The target was a recombinase family protein from Nocardia.

Target sequence: MSTPRAVGYLRRDISGEHQPWHETGIRSVASRTGYTLCKTVALSGTADDPIAQLIDTVRRSRAEAVIVPTLEHVGGEVPERLLREVTEVIPVDNPHQSIARWPLAALLAPPDRDRRPDPHTTNAKPRQ

Starting nanobody, numbered sequentially along the chain: EVQLVESGGGLVQAGGSLRLSCVASGIDIEFHFMAWYRQPPGNERDWVATIRFSRTYYADSVKGRFTVSRDNAKNTLYLQMNSLEPEDTATYYCWDVHTKIWGQGTLVTVSS

Structure prediction before any mutation:
């Protein structure tokens, strides 16, 4: 496994008629930002806790990121409990405004040279 | 195929400056976590700096002296190193966090 995973997320009541376009944008941004998109979760705007349902999906998928059409889909401001579960939340409409929790130590650490017998002194070998 | 090629290393006197470049192909660095690492002679690789979108992060030992940046049109990552010290002597590598691809490195030697 060489590429980290992402989950797409949208609120059907926010997307409205644009939901197919939003799903396409999520797929495109996942590819461009270096993630494998596992699935896109589309939930209705119920009063229940859709962020908890998203978190459940993130955990089951072992995803490291969430990709949304706009930050409105997660409430305009990314909830802290979601940021505890993922490295970043990326809005398709403005990926440069992605929200990340610092520190990202797990993503910043180089591969452990003692984890496998292969040395880490060469250029990366194809493992893909 | 992802490739990262560093350049700009060389010999410089303490207190001097160098700018390192890392030209990428096969990825769009604008949209990746990109990092600089360095490996001092006989030692392990140490993290130096990371850039993701508009966010930059630095190791404590280089804060205020080093600046990571990129030129998206050239798909090139930069490391501006100022106020260099002999302890900065190392081979410098760029690294794509997502693909886990390293460049071949460029040697920086800082003399007293």
């Amino acid at each position: 496994m060489s590429t980290p995973r992402a989950v797409g997320y949208l609120r059907r009541d926010i997307s409205g008629e644009h939901q197919p376009w939003h799903e396409t944008g999520i797929r495109s941004v996942a590819s461009r930002t270096g993630y494998t998109l596992c699935k896109t979760v589309a939930l209705s705007g119920t009063a229940d806790d859709p962020i908890a349902q998203l978190i459940d999906t993130v955990r089951r998928s072992r995803a490291e990121a969430v990709i949304v059409p706009t930050l409105e889909h997660v409430g305009g401001e990314v909830p802290e409990r979601l940021l505890r579960e993922v490295t970043e939340v990326i809005p398709v409409d403005n990926p440069h405004q992605s929200i990340a929790r610092w520190p990202l130590a797990a993503l910043l650490a180089p591969p452990d040279r003692d984890r496998r017998p292969d040395p880490h002194t060469t250029n990366a070998k194809p493992r893909q | 195929e992802v490739q990262l090629v560093e350049s700009g290393g060389g010999l410089v006197q303490a207190g001097g400056s160098l700018r390192l470049s890392c030209v990428a192909s096969g990825i769009d660095i604008e949209f990746h976590f990109m990092a600089w690492y360095r490996q001092p002679p006989g030692n392990e690789r140490d993290w130096v700096a990371t850039i993701r979108f508009s966010r930059t992060y630095y190791a404590d030992s280089v804060k205020g002296r080093f600046t990571v940046s990129r030129d998206n049109a050239k798909n090139t990552l930069y490391l501006q190193m100022n106020s260099l010290e002999p302890e900065d002597t190392a081979t410098y590598y760029c690294w794509d966090v997502h693909t886990k691809i390293w460049g071949q490195g460029t040697l920086v030697t800082v003399s007293s």

All structures and binding effects came from computer models of the interface, and none was measured.

The first candidate combined D28S, T50I and S54W. The binder's Thr50 had packed against target Leu108, while its Asp28 and Ser54 grazed target Arg32 and His96, respectively. Predicted affinity was lower, and the starting design remained the template. No reliable pose emerged, leaving the cause unclear.

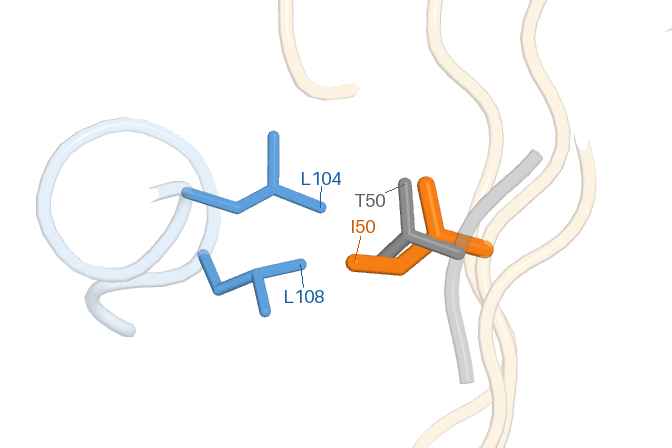
T50I beside target Leu104 and Leu108, with the old side chain gray, the new one orange and the target's residues blue. These views use one predicted model apiece and draw its polar contacts as dashes; the text counts only contacts that most of the models share.

R55D replaced a CDR2 arginine that formed a salt bridge with target Glu88, hydrogen-bonded to Ser98 and rested on Ala100. Predicted affinity was essentially unchanged, and the template stayed. Asp55 made no lasting contact, but the binder shifted and CDR1 gained contacts with target Arg32 and Thr33, perhaps offsetting the loss.

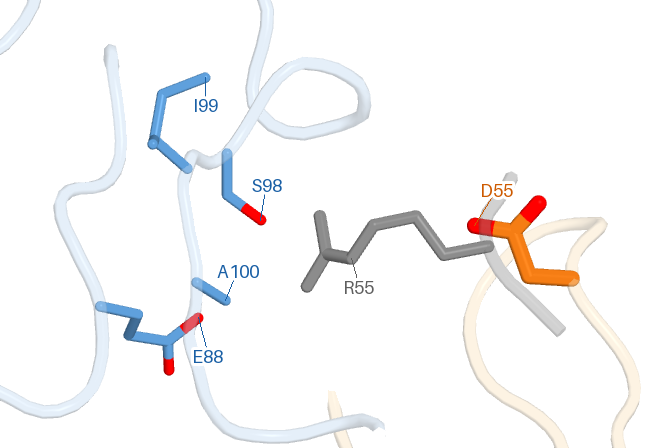
R55D near target Glu88, Ser98 and Ala100.

F33W, F53W and H98P came together. Binder Phe33 had touched target Thr87, Glu88, Leu104 and Leu107; Phe53 lay on target Pro95, His96 and Ser98; and His98 packed on target Gly34 and Tyr35, hydrogen-bonding to the Gly34 backbone. The candidate was expected to bind about as well as the template and was not kept. In a shifted pose, Trp53 added target Thr33 and Ile90, Trp33 moved to Pro103, and Pro98 touched Pro4 and Gly34 without the hydrogen bond. Gains and losses may have cancelled.

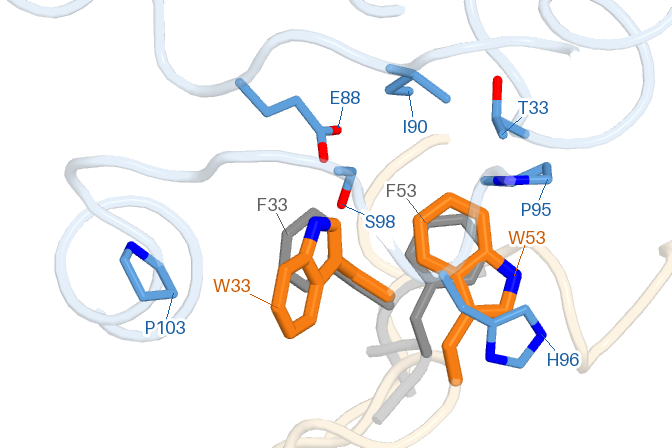
F53W and F33W with target Thr33, Ile90, Pro95, His96 and Pro103.

H32R changed a CDR1 histidine that only brushed target Arg32, Thr33 and Gly34. Predicted affinity was much higher, and this became the template. The new arginine hydrogen-bonded to the backbone of target Arg32 and packed on Thr33 and Gly34. Its long side chain probably reached the end of this helix more easily, where exposed carbonyls suit a positively charged donor.

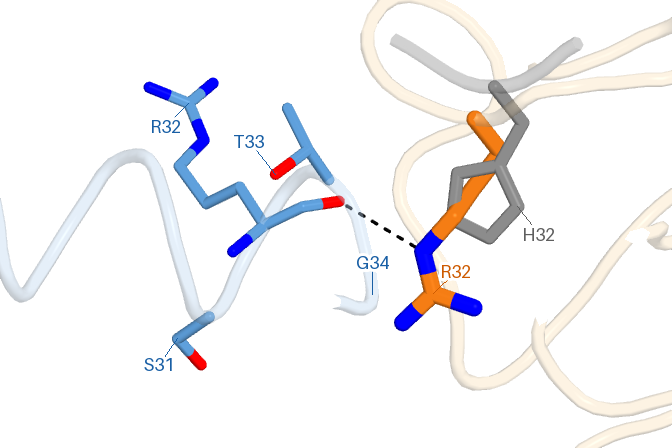
H32R against target Arg32, Thr33 and Gly34.

F53W was then tried alone, on a phenylalanine now touching target Ile90, Pro95, His96 and Ser98. It was predicted to stabilize the complex and was carried forward. With the pose adjusted, Trp53 kept those contacts, reached target Thr33 and hydrogen-bonded to Glu88 and Ser98. The indole likely filled the site better while supplying an NH donor that phenylalanine lacks.

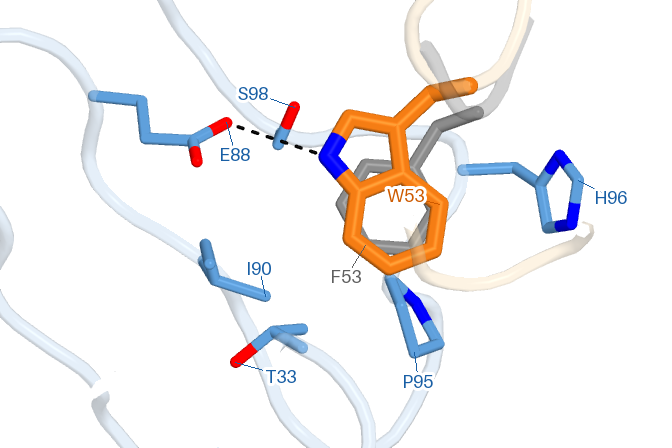
F53W among target Thr33, Glu88, Ile90, Pro95, His96 and Ser98.

S54D, T56L and Y57D all fell in CDR2, where Ser54 skimmed target His96, Thr56 had no steady partner and Tyr57 packed on target Ala105. The candidate was expected to be a stronger binder and became the template. Asp54 hydrogen-bonded to target His96, Leu56 grazed Leu104, and Asp57 packed on Leu104 and hydrogen-bonded to the Ala105 backbone. The pose shifted and binder Arg55 lost its salt bridge. The new hydrogen bonds may have outweighed that, though no mutation could be credited individually.

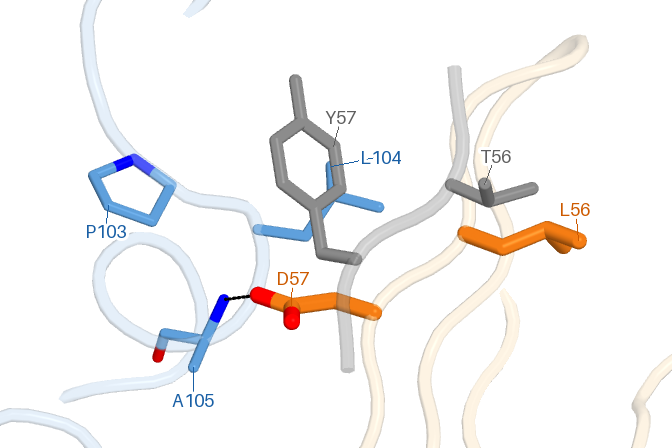
Y57D and T56L beside target Pro103, Leu104 and Ala105.

The next candidate carried F31M, R32H and R55F. Binder Phe31 had packed on target Arg32, Thr33 and Pro95, binder Arg32 held the target Arg32 backbone and Thr33, and Arg55 hydrogen-bonded to the target Trp102 backbone and touched Leu104. The set was predicted to impair binding and was dropped. Met31 and His32 preserved their contacts in a shifted pose, but Phe55 merely grazed target Ser98. Losing either arginine, or the ring at 31, could have contributed.

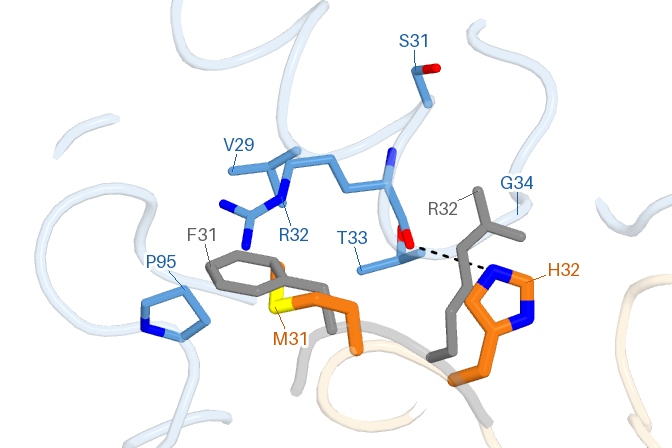
F31M and R32H near target Arg32, Thr33 and Pro95.

E30S, R52K and W53F altered the binder's Glu30, hydrogen-bonded to target His96; Arg52, salt-bridged to target Glu88 and touching Leu104; and Trp53, which spanned target Thr33, Glu88, Ile90, Pro95, His96 and Ser98. Predicted affinity was far lower, so the template stood. The pose moved, and although Lys52 kept its contacts, Ser30 lost the hydrogen bond and Phe53 let go of Glu88, Ile90 and Ser98. Those losses were the likelier cause.

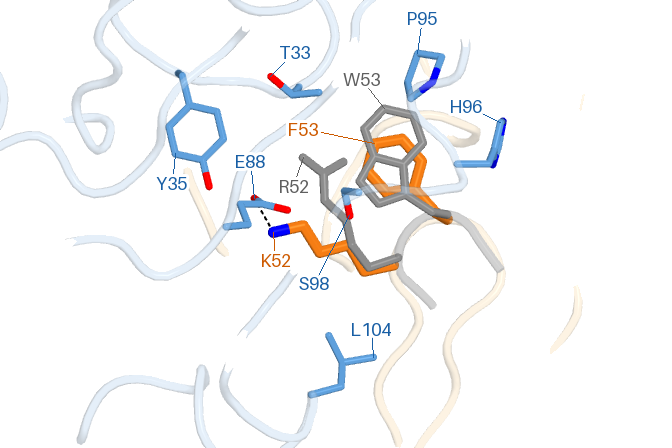
W53F and R52K with target Glu88, Pro95, His96 and Leu104.

F31H, D54L and A59I replaced the binder's ring on target Arg32, Thr33 and Pro95, its aspartate bonded to target His96, and an alanine with no steady contact. A much weaker binder was expected, and it was set aside. There was no dependable pose, but a more polar ring and a leucine unable to hydrogen-bond may both have suited their sites poorly.

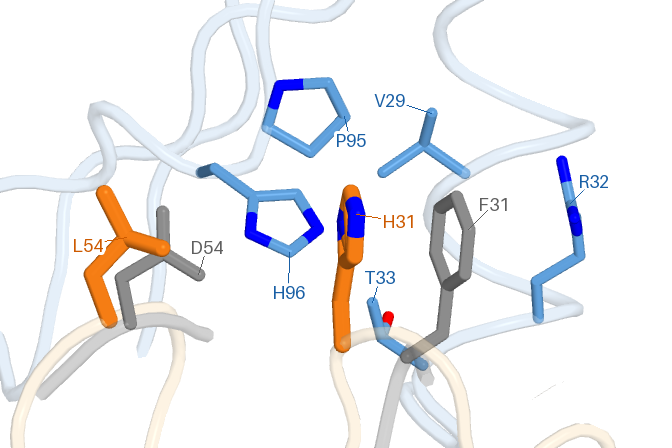
F31H and D54L, overlaid on the template's pose, near target Arg32, Thr33, Pro95 and His96.

T99F changed a CDR3 threonine that had no regular contact with the target. Predicted affinity held level, and the mutation was not adopted. Phe99 packed on target Thr3 and Gly34, but covering these small loop residues apparently added little.

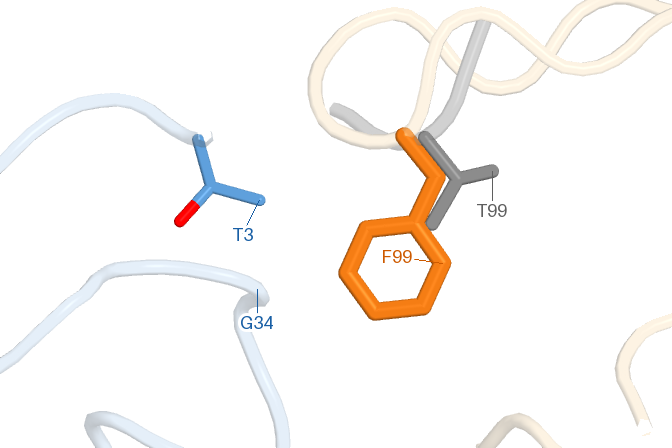
T99F beside target Thr3 and Gly34.

R32L replaced the binder arginine that hydrogen-bonded to the target Arg32 backbone and lay against Thr33. It was predicted to destabilize the complex greatly and was discarded. The binder shifted, and Leu32 found no stable partner. Leucine is shorter and has no side-chain donor, suggesting that this site needed reach and polarity.

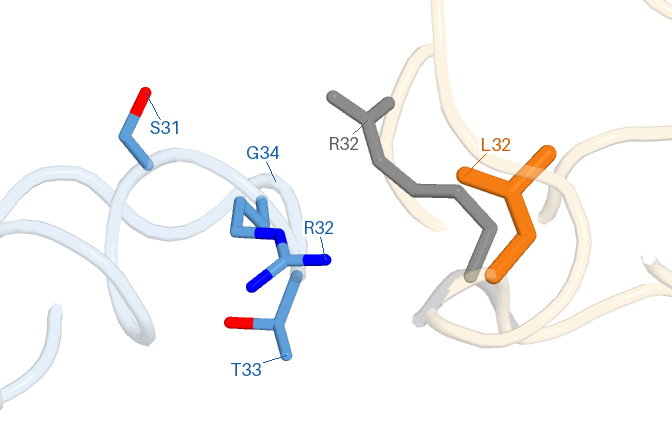
R32L near target Arg32, Thr33 and Gly34.

H98D changed the CDR3 histidine that packed on target Pro4 and Tyr35 and hydrogen-bonded to the Thr33 backbone. Predicted affinity fell sharply, and the template was retained. Asp98 kept only Pro4, and in the altered pose binder Arg32 moved its hydrogen bond from target Arg32 to Thr33. A carboxylate probably could replace neither the ring's packing nor its donor near the backbone carbonyls.

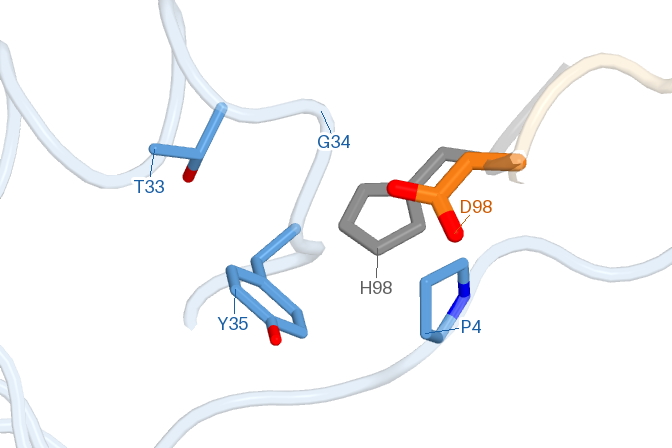
H98D with target Pro4, Thr33, Gly34 and Tyr35.

R32H, W53F and D57Y restored starting residues in place of the binder's arginine on target Arg32 and Thr33, its tryptophan between target Ile90 and His96, and its aspartate on target Leu104 and Ala105. The candidate was expected to be a far weaker binder and was not kept. All three positions lost their hydrogen bonds as the pose shifted, although binder Arg55 regained its salt bridge to target Glu88. This agreed with the earlier single mutations at 32 and 53.

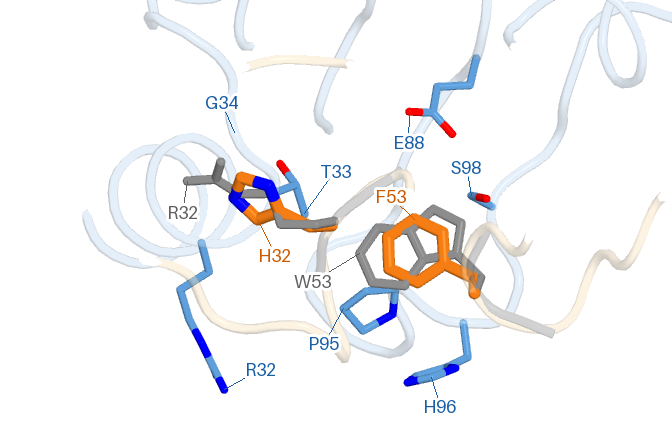
W53F and R32H, with the template overlaid on the new pose, near target Arg32, Thr33, Glu88 and His96.

D28N, D57E and H98E were combined next. Binder Asp28 had formed a salt bridge with target Arg32, Asp57 sat on target Leu104 and Ala105, and His98 touched target Pro4, Thr33 and Tyr35. They were predicted to impair binding severely and were dropped. No trustworthy pose was found, though H98D suggested that an acid at 98 was part of the reason.

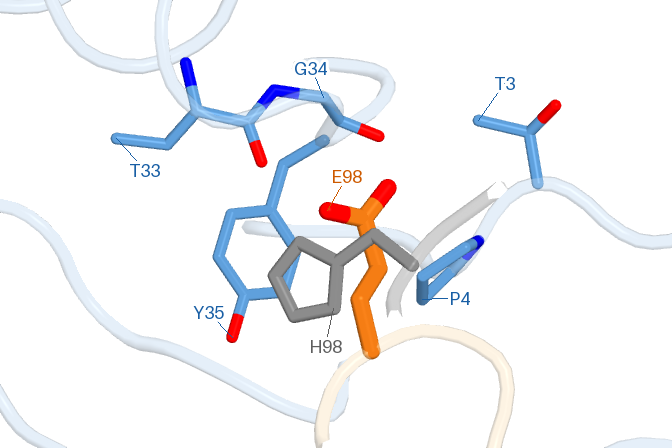
H98E near target Pro4, Thr33, Gly34 and Tyr35.

F33Y, A35I and W53Q changed the binder's Phe33, packed on target Leu104 and Leu107; Ala35, just reaching target Leu108; and Trp53, spread across target Ile90, Pro95 and their neighbors. Predicted affinity was much lower, and the template stayed. The models gave no convincing pose, so added polarity at packing sites and crowding at 35 remained only possible explanations.

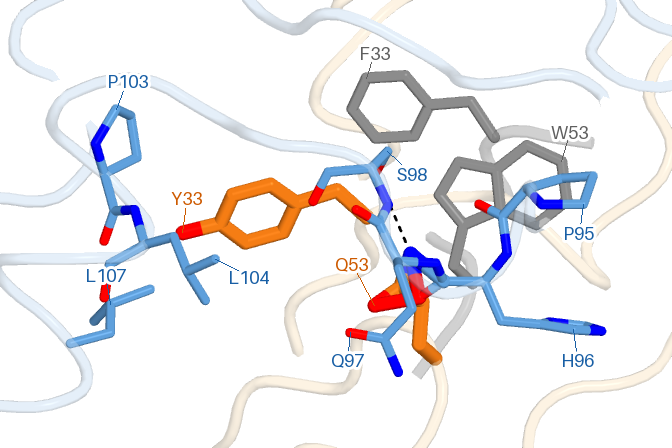
W53Q and F33Y near target Pro95, His96, Leu104 and Leu107.

W53T exchanged the tryptophan covering target Thr33, Glu88, Ile90, Pro95, His96 and Ser98 for a small polar residue. The complex was predicted to be far less stable, and the mutation was rejected. Thr53 touched only His96, hydrogen-bonding to its backbone, while the binder shifted and its Asp54 lost its own bond to His96. The new bond apparently could not replace the indole's broad packing.

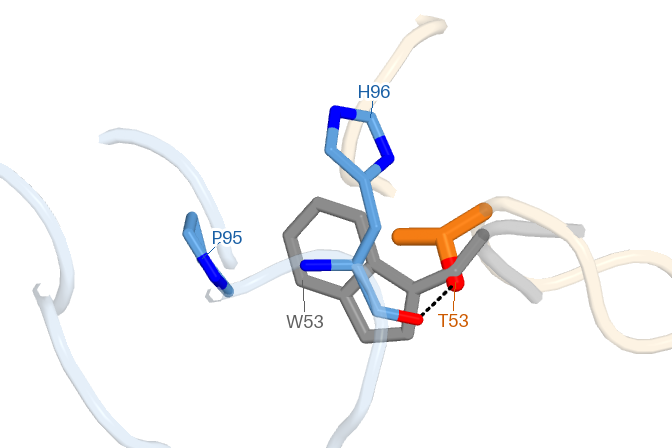
W53T, with the template overlaid on the new pose, beside target Pro95 and His96.

W53V put a small hydrophobic residue in place of the same tryptophan. This candidate was expected to bind much more weakly and was not kept. Val53 reached only target His96, the pose moved, and binder Asp54 again lost its hydrogen bond. Valine was probably too short to span the site.

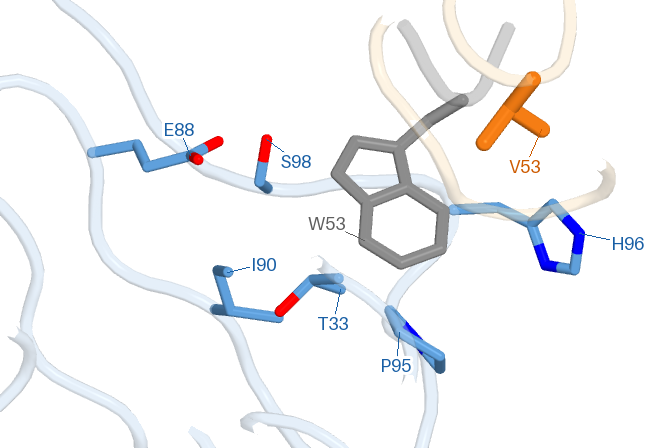
W53V among target Thr33, Glu88, Ile90, Pro95 and His96.

W53I placed a somewhat larger aliphatic side chain at that position. Predicted affinity was far lower, leaving the template in place. Ile53 packed on target Pro95 and His96 but missed Ile90 and Glu88, and binder Arg32 lost its backbone hydrogen bond in the shifted pose. Hydrophobicity alone seemed insufficient without the indole's breadth and donor.

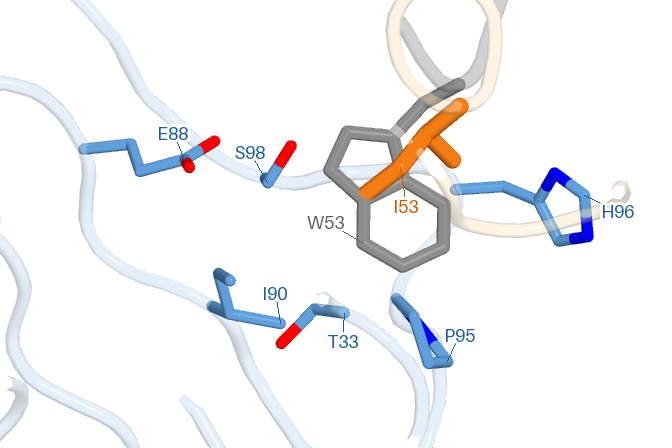
W53I among target Thr33, Glu88, Ile90, Pro95 and His96.

The best design overall carried H32R, F53W, S54D, T56L and Y57D. Its interface was modelled with confidence, and its predicted affinity was far higher than that of the starting nanobody.

Final sequence: EVQLVESGGGLVQAGGSLRLSCVASGIDIEFRFMAWYRQPPGNERDWVATIRWDRLDYADSVKGRFTVSRDNAKNTLYLQMNSLEPEDTATYYCWDVHTKIWGQGTLVTVSS

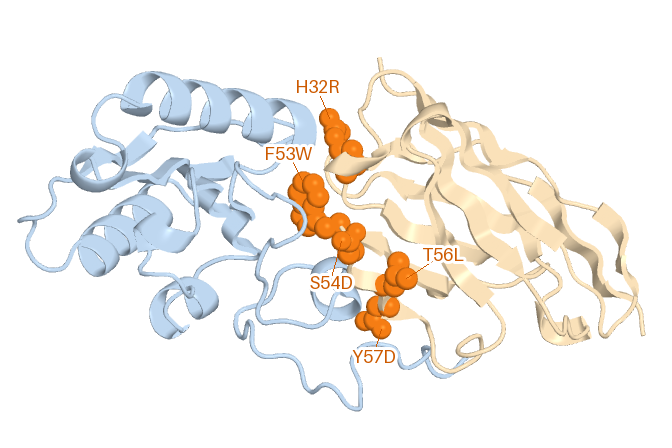
The final complex, with the target pale blue, the binder pale orange and the mutated side chains as orange spheres.

The predictions most clearly favored three binder residues: arginine at 32, donating to the target Arg32 backbone; tryptophan at 53, covering target Thr33, Ile90 and Pro95 while bonding to Glu88; and histidine at 98, against target Pro4, Thr33 and Tyr35. With less direct support, they favored hydrogen-bonding acids at 30 and 54 for target His96 and at 57 for Ala105, phenylalanines at 31 and 33 for the Pro95 and Leu104 patches, and complementary charges at 28 and 52 for target Arg32 and Glu88. They disfavored smaller side chains at 53, histidine or leucine at 32, and acids at 98, and showed no benefit from a phenylalanine at 99.